# Substitutions in an antibody Fv against an Anaerofustis thioredoxin family protein

Target, a thioredoxin family protein from Anaerofustis: MKEDLNIIILTTNWCPHCRKMERVLDNLGVKYKNYDIYKNSEITNKYPLLKLPTTYFLKGEEVVFLIKGTKEEKEVKSLIDKYFV

Starting Fv, numbered sequentially along its heavy (H:) and light (L:) chains: VH: DVQLQESGPSLVKPSQTLSLTCSVTGDSKKSSFISWIRKFPGNRLEYMGYVLLPEITEYNPSLKSRISITRDTSKNQYYLDLNSVTTEDTATYYCANYDNAYWGQGTLVTVSA VL: DIVLTQSPATLSVTPGNSVSLSCRASQSIRRLLHWYQQKSHESPRLLIKYATIRASGIPSRFRGRGRGTRFRLSINSVETEDFGMYFCQQVGDDAYTFGGGTKLEIK

Predicted starting complex, target first:
């Protein structure tokens, strides 16, 4: 199990690719937290929005890798397996 | 609080590599994203690129063939290398954290024969 | 390439009055625009990110608005420390292009 995996996704409420990436994460069954950057703007002080969406994969607070925009479910799974035990 | 300071040569000859260092002090977590920006004579700003932990980089496409941005985690230093410079690369060079909330003082680099 | 056009090039104002600075993008950047201030002999300072979010420590007299191709920075009741250059920056692609700037000067 990837118990040290912490996932946050930075989004806006008007972003179709954000909904697509959320669906990818949902289908993988991983837990994540959604931050709408206009409702939770302080998140961008530590984890900037690089593209819509930006998904950060963390150990604690440290970035291990990130995904700008969307990626397919199999690709995301492969990245998680590569970087997380 | 984060403080950034640029250092390196103030004069570089054409065709050489311009090499600058950004030294970062203060909260290291807030310094994990470092970008380089330059200001040309005439007040035009150009974003050059960034590096973040763990060594993820992105460059302005206009510079991609000749730019390298790297870091040394043990020294909390970040490096800019710009190859094959011309007089058109004369500018004040800044480092900043990625969201550009904290900037160094800038260093003027003149490219001249 | 995304081009940002700032207007006016120079804006003269008496302290206490309010101003609005314009930044226009050549194509839609949605809300992916930052605003910076640069005073003489200082480094740039981030004012507004993502069109409307004030950066930490920025006074409420600075307000950003806009989306798509048209953006504005408002400064209510300009103070003497507000004079200097103002730049917009698009962050919709990897070029992260800056506008040419607006000089805010005392009338």
């Amino acid at each position: 199990m990837k118990e040290d995996l912490n996932i946050i996704i930075l989004t806006t409420n008007w972003c179709p690719h954000c909904r697509k990436m959320e669906r990818v994460l949902d289908n993988l069954g991983v837990k994540y937290k959604n931050y709408d950057i206009y409702k939770n703007s302080e998140i961008t002080n530590k984890y900037p929005l690089l593209k819509l969406p930006t998904t950060y994969f963390l150990k604690g607070e440290e970035v291990v890798f990130l995904i700008k925009g969307t990626k397919e479910e199999k690709e995301v799974k492969s990245l998680i397996d590569k970087y997380f035990v | 609080d984060v403080q950034l300071q640029e250092s390196g040569p103030s004069l570089v000859k054409p065709s050489q590599t311009l090499s600058l260092t950004c030294s970062v002090t203060g909260d290291s977590k807030k310094s994990s994203f470092i970008s380089w920006i330059r200001k040309f004579p005439g007040n035009r700003l150009e974003y050059m690129g960034y590096v973040l932990l763990p060594e993820i980089t992105e460059y302005n496409p206009s510079l991609k063939s000749r730019i390298s941005i790297t870091r040394d985690t043990s020294k909390n230093q970040y490096y800019l290398d710009l190859n094959s410079v011309t007089t058109e690369d004369t500018a004040t060079y800044y480092c900043a954290n990625y969201d550009n909330a904290y900037w160094g003082q800038g260093t003027l680099v003149t490219v001249s024969a | 390439d995304i081009v940002l056009t700032q207007s006016p090039a120079t804006l003269s104002v008496t302290p206490g009055n309010s101003v609005s600075l314009s930044c226009r993008a050549s194509q839609s950047i949605r809300r992916l625009l930052h605003w910076y201030q640069q005073k003489s002999h200082e480094s740039p300072r981030l004012l507004i990110k993502y069109a409307t979010i004030r950066a930490s420590g920025i006074p409420s007299r600075f307000r950003g608005r806009g989306r798509g191709t048209r953006f504005r920075l408002s400064i209510n009741s300009v103070e003497t420390e507000d004079f200097g250059m103002y730049f917009c920056q698009q962050v919709g692609d990897d070029a992260y292009t800056f506008g040419g700037g607006t000089k805010l000067e005392i009338k």

No measurements enter this account; every structure and outcome is a computed prediction.

## H:F33L + L:Y50M

In the starting design, the first parent, H:Phe33 lay against target Pro48. L:Tyr50 contacted target Ile37, Tyr38, Thr44 and Leu49, hydrogen bonding to the Leu49 backbone. The prediction flagged a large possible affinity loss. H:Leu33 only grazed target Leu50, and L:Met50 lost that bond and the packing with Tyr38 and Thr44, suggesting that one or both rings mattered.

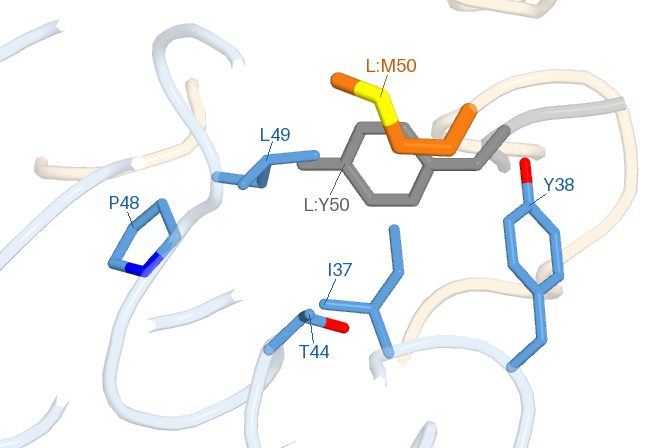
L:Y50M (old side chain gray, new orange) among target Ile37, Tyr38, Thr44 and Leu49 (blue). Throughout, dashed lines are the polar contacts of just the one model drawn; the text goes by what most predictions agree on, which may be fewer bonds.

## H:Y98F + L:K49P

H:Tyr98 rested on target Pro48 and Leu50, while framework residue L:Lys49 hydrogen bonded to target Thr44 and Asn45. This variant was predicted to bind far less tightly than the parent. H:Phe98 shifted to target Asn45 and Lys46, and L:Pro49 made no lasting contact. Proline cannot donate hydrogen bonds, a plausible cause, although neither substitution was tested alone.

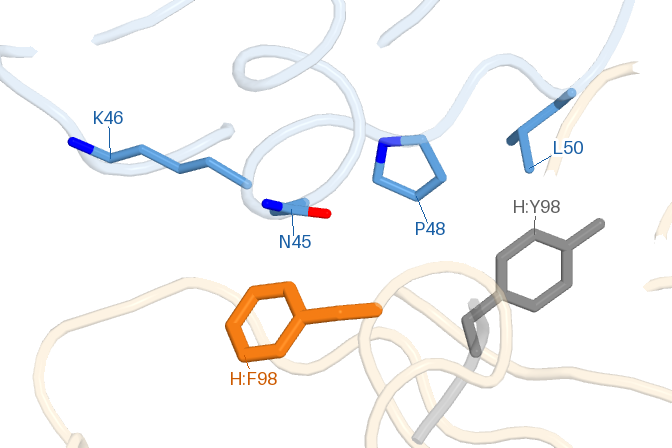
H:Y98F with target Asn45, Lys46, Pro48 and Leu50.

## H:Y50E + L:L32F

H:Tyr50 lightly touched target Leu50 and Lys68, and L:Leu32 grazed target Leu49. Introducing the pair sharply lowered predicted affinity. H:Glu50 formed a salt bridge with Lys68, and L:Phe32 met target Trp14 and Leu52. These gains leave the result unexplained, though a charge beside hydrophobic Leu50 may have been costly.

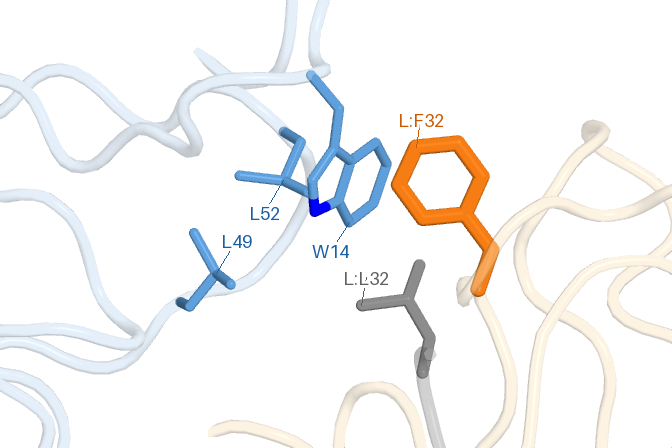
L:L32F with target Trp14, Leu49 and Leu52.

## H:L52G

H:Leu52, in CDR-H2, made marginal contact with target Leu66. The substitution destabilized the modelled complex. Glycine held no contact and may have loosened the loop.

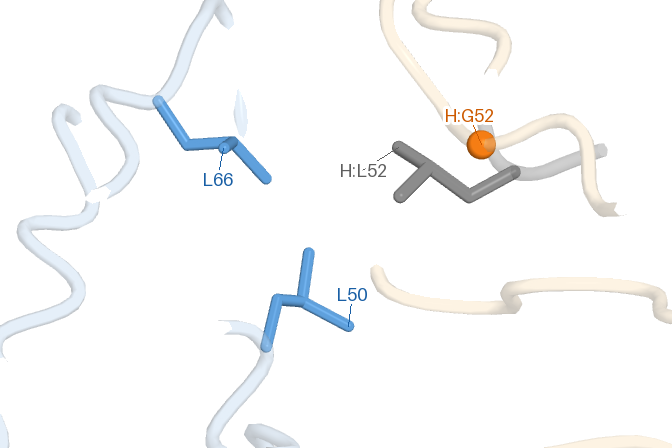
H:L52G near target Leu50 and Leu66.

## H:E58L + L:R31K

H:Glu58 formed a salt bridge with target Lys68, and L:Arg31 lay against target Trp14 and Tyr38. In the presence of both substitutions, predicted binding appeared enhanced, and this design became the parent. L:Lys31 kept both aromatic partners, while H:Leu58 had no stable contact. Lys68 now hydrogen bonded to H:Tyr50, and L:Ile53 reached target Ile37. Removing the glutamate may have freed Lys68 for the tyrosine.

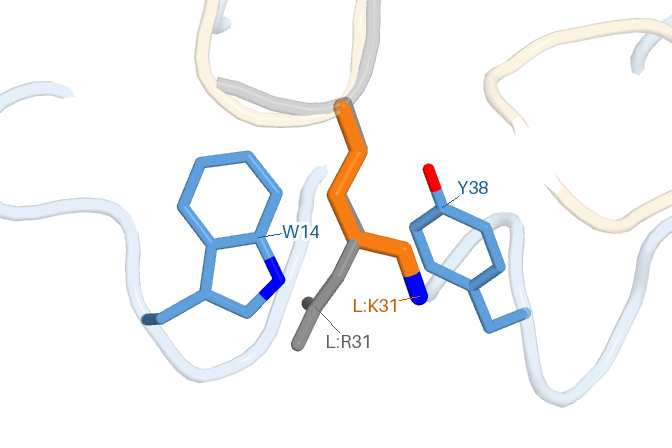
L:R31K beside target Trp14 and Tyr38.

## H:Y50V + L:Y50F

H:Tyr50 contacted target Leu50 and Lys68, while L:Tyr50 still bonded to the target Leu49 backbone. With both substitutions in place, the modelled Fv engaged the target far worse than the parent did. H:Val50 lost both partners, and L:Phe50, lacking a hydroxyl, lost that bond and its contact with target Thr44. Either loss could have been responsible.

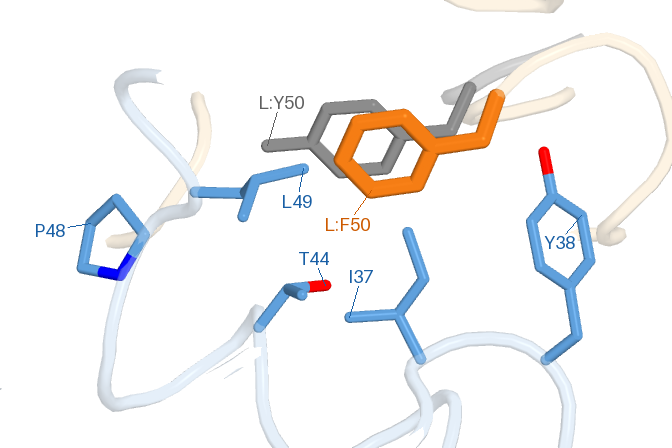
L:Y50F among target Ile37, Tyr38, Thr44 and Leu49.

## H:K30P

H:Lys30, in CDR-H1, had no consistent partner. The prediction flagged this substitution as possibly neutral for affinity, and the parent was retained. H:Pro30 met target Glu62 while H:Tyr98 left target Leu50, changes that may have cancelled out.

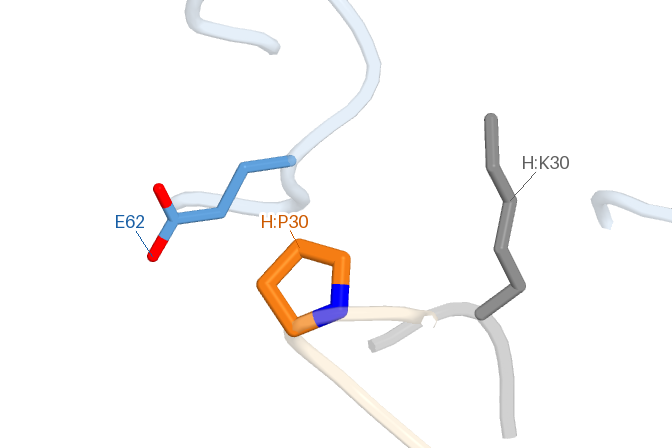
H:K30P near target Glu62, with the old binder overlaid on the new pose.

## H:I56V + L:I53V

H:Ile56 contacted target Leu66, and L:Ile53 covered target Ile37, Tyr38 and Ser41. This variant was expected to bind less tightly than the parent. H:Val56 kept Leu66, but L:Val53 lost Ile37, suggesting that the smaller side chain fell short there.

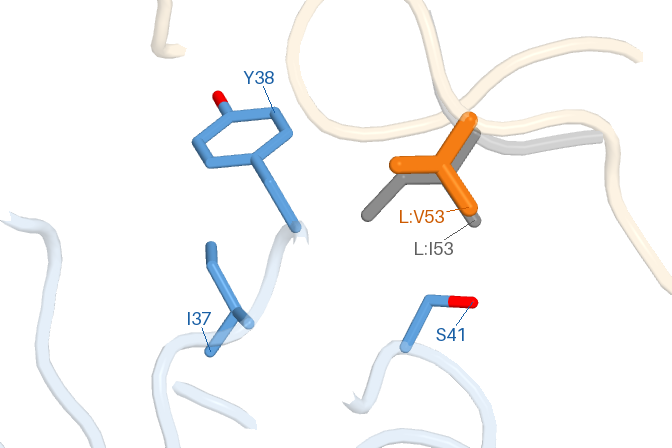
L:I53V with target Ile37, Tyr38 and Ser41.

## L:Y50M + L:T52V

In CDR-L2, L:Tyr50 sat among target Ile37, Tyr38, Thr44 and Leu49, while L:Thr52 skimmed Tyr38. Introducing these substitutions greatly lowered computed affinity. Both new residues pressed against Tyr38, but methionine again lacked the Thr44 contact and the Leu49 hydrogen bond. Added hydrophobic contact apparently could not replace them.

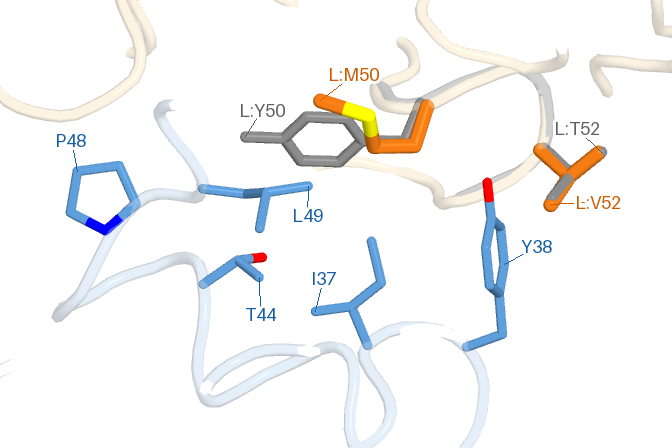
L:Y50M + L:T52V among target Ile37, Tyr38, Thr44 and Leu49.

## H:D99N

H:Asp99, in CDR-H3, brushed target Thr44 and Asn45. The substitution stabilized the predicted complex and was carried into a new parent. H:Asn99 settled on target Pro48, and H:Phe33 gained target Tyr56. A neutral amide is probably easier to bury against proline than a carboxylate of similar size.

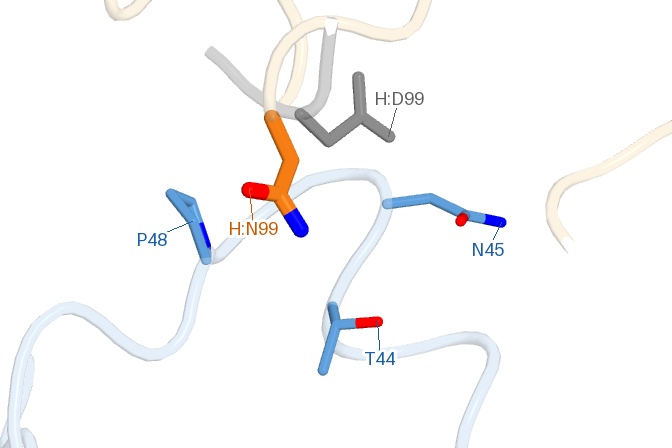
H:D99N with target Thr44, Asn45 and Pro48.

## H:S31G

H:Ser31, in CDR-H1, lightly touched target Glu62. In the presence of glycine, predicted binding appeared diminished. H:Gly31 grazed target Val63 instead. Such faint contacts explain little, but greater backbone flexibility may have contributed.

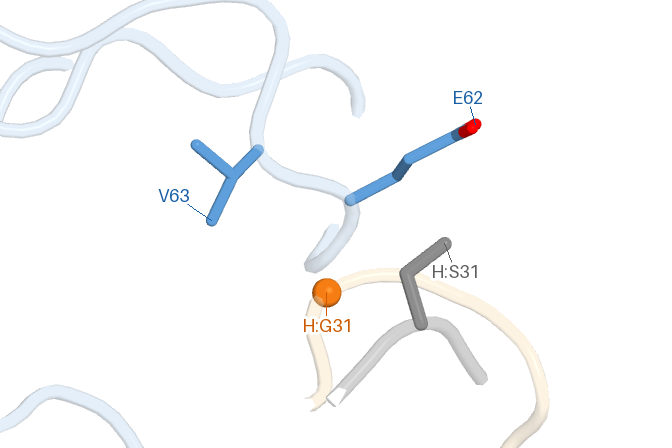
H:S31G near target Glu62 and Val63.

## H:L58E

H:Leu58 made only glancing contact with target Lys68. With glutamate back in place, the target was predicted to be engaged less well than by the parent. The salt bridge returned, but H:Tyr50 lost target Leu50 and L:Ile53 lost target Ile37. The ion pair thus seemed to cost packing elsewhere, which supports a role for H:E58L in the earlier gain.

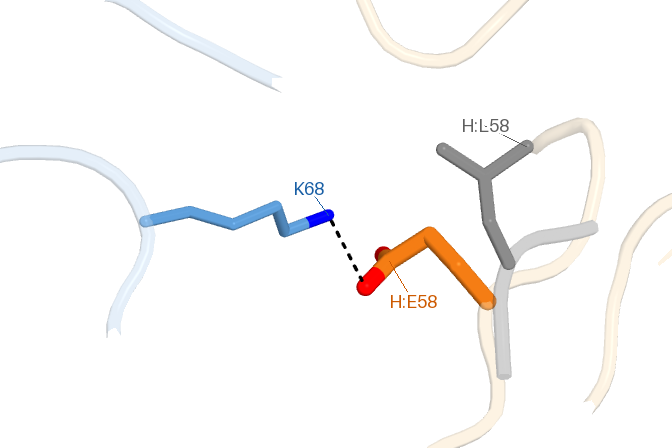
H:L58E beside target Lys68.

## H:L53V

H:Leu53, in CDR-H2, skirted target Val63 and Val64. The calculation flagged a possible affinity loss. H:Val53 touched the same residues just as lightly, so the contacts offer no explanation.

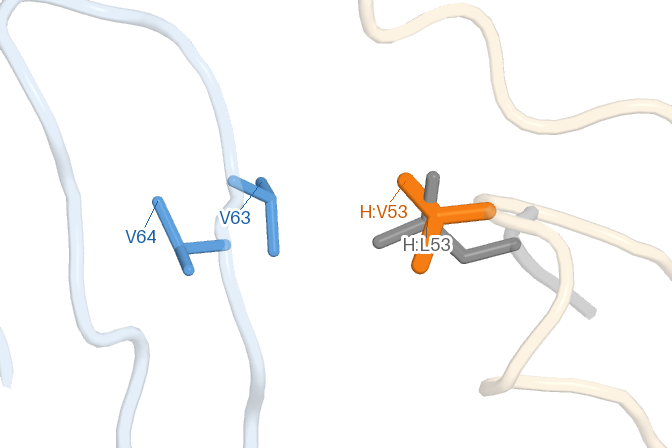
H:L53V near target Val63 and Val64.

## H:Y50F

H:Tyr50 rested on target Leu50 and hydrogen bonded to target Lys68. This variant was predicted to bind much less tightly than the parent. H:Phe50 preserved the packing but lost the bond. Because only the hydroxyl was removed, its loss probably also contributed to the earlier results with glutamate and valine here.

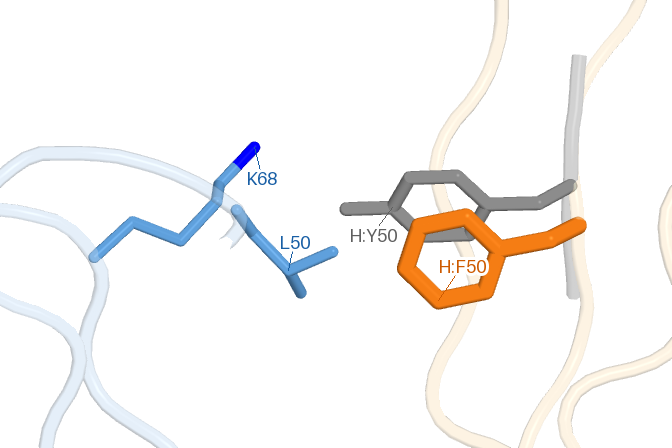
H:Y50F with target Leu50 and Lys68.

## H:L53V + H:Y98M

H:Leu53 grazed target Val63 and Val64, and H:Tyr98 now only brushed target Asn45. Introducing the pair lowered predicted affinity. Neither new residue held a contact. Although H:Asn99 gained a hydrogen bond to the target Lys46 backbone, H:Phe33 lost target Tyr56 and H:Leu52 lost Val63. Since H:L53V was unfavorable alone, the effect of methionine remained uncertain.

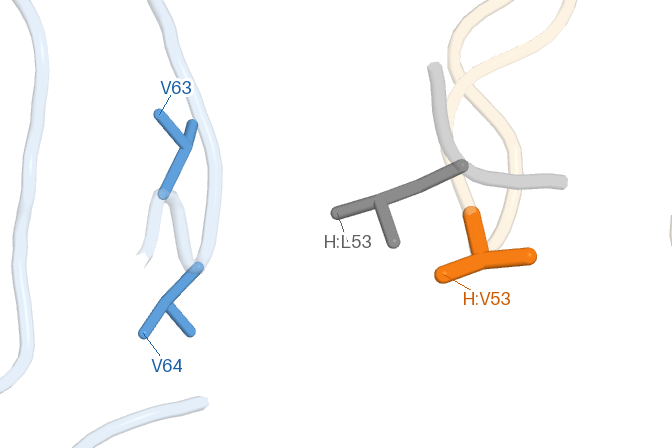
H:L53V in the double variant, near target Val63 and Val64.

## The final design: H:E58L + H:D99N + L:R31K

The best design, predicted to bind more tightly than the start, was: VH: DVQLQESGPSLVKPSQTLSLTCSVTGDSKKSSFISWIRKFPGNRLEYMGYVLLPEITLYNPSLKSRISITRDTSKNQYYLDLNSVTTEDTATYYCANYNNAYWGQGTLVTVSA VL: DIVLTQSPATLSVTPGNSVSLSCRASQSIRKLLHWYQQKSHESPRLLIKYATIRASGIPSRFRGRGRGTRFRLSINSVETEDFGMYFCQQVGDDAYTFGGGTKLEIK

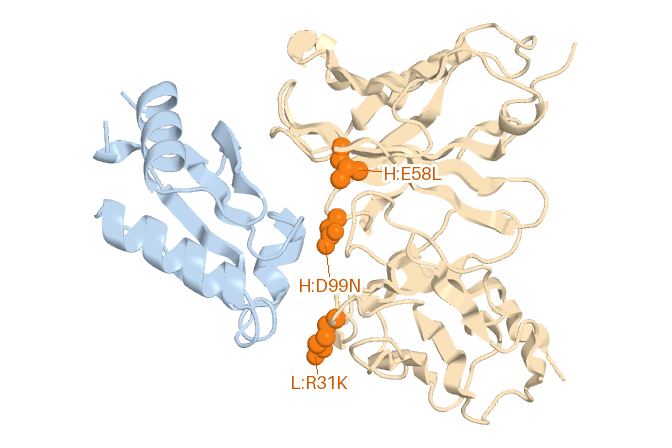
The final complex, with the target pale blue, the binder pale orange and the substituted side chains as orange spheres.

The predictions favored an interface built on two tyrosines, each combining ring packing with hydrogen bonding: H:Tyr50 at target Leu50 and Lys68, and L:Tyr50 among target Ile37, Tyr38, Thr44 and Leu49. Every design replacing either fared far worse, although only the heavy chain position was tested alone.

Around them, the favored design kept hydrophobic bulk at H:Phe33, H:Leu52, H:Leu53, H:Ile56 and L:Ile53, a hydrogen bond donor at L:Lys49 for target Thr44 and Asn45, and long basic side chains at L:Arg30 and L:Lys31 against target Trp14. Several of these preferences rest only on paired substitutions or modelled contacts.

Finally, the predictions favored neutral H:Leu58 and H:Asn99 over acidic residues, even where the acid offered a salt bridge to target Lys68, and argued against replacing H:Ser31 or H:Leu52 with glycine.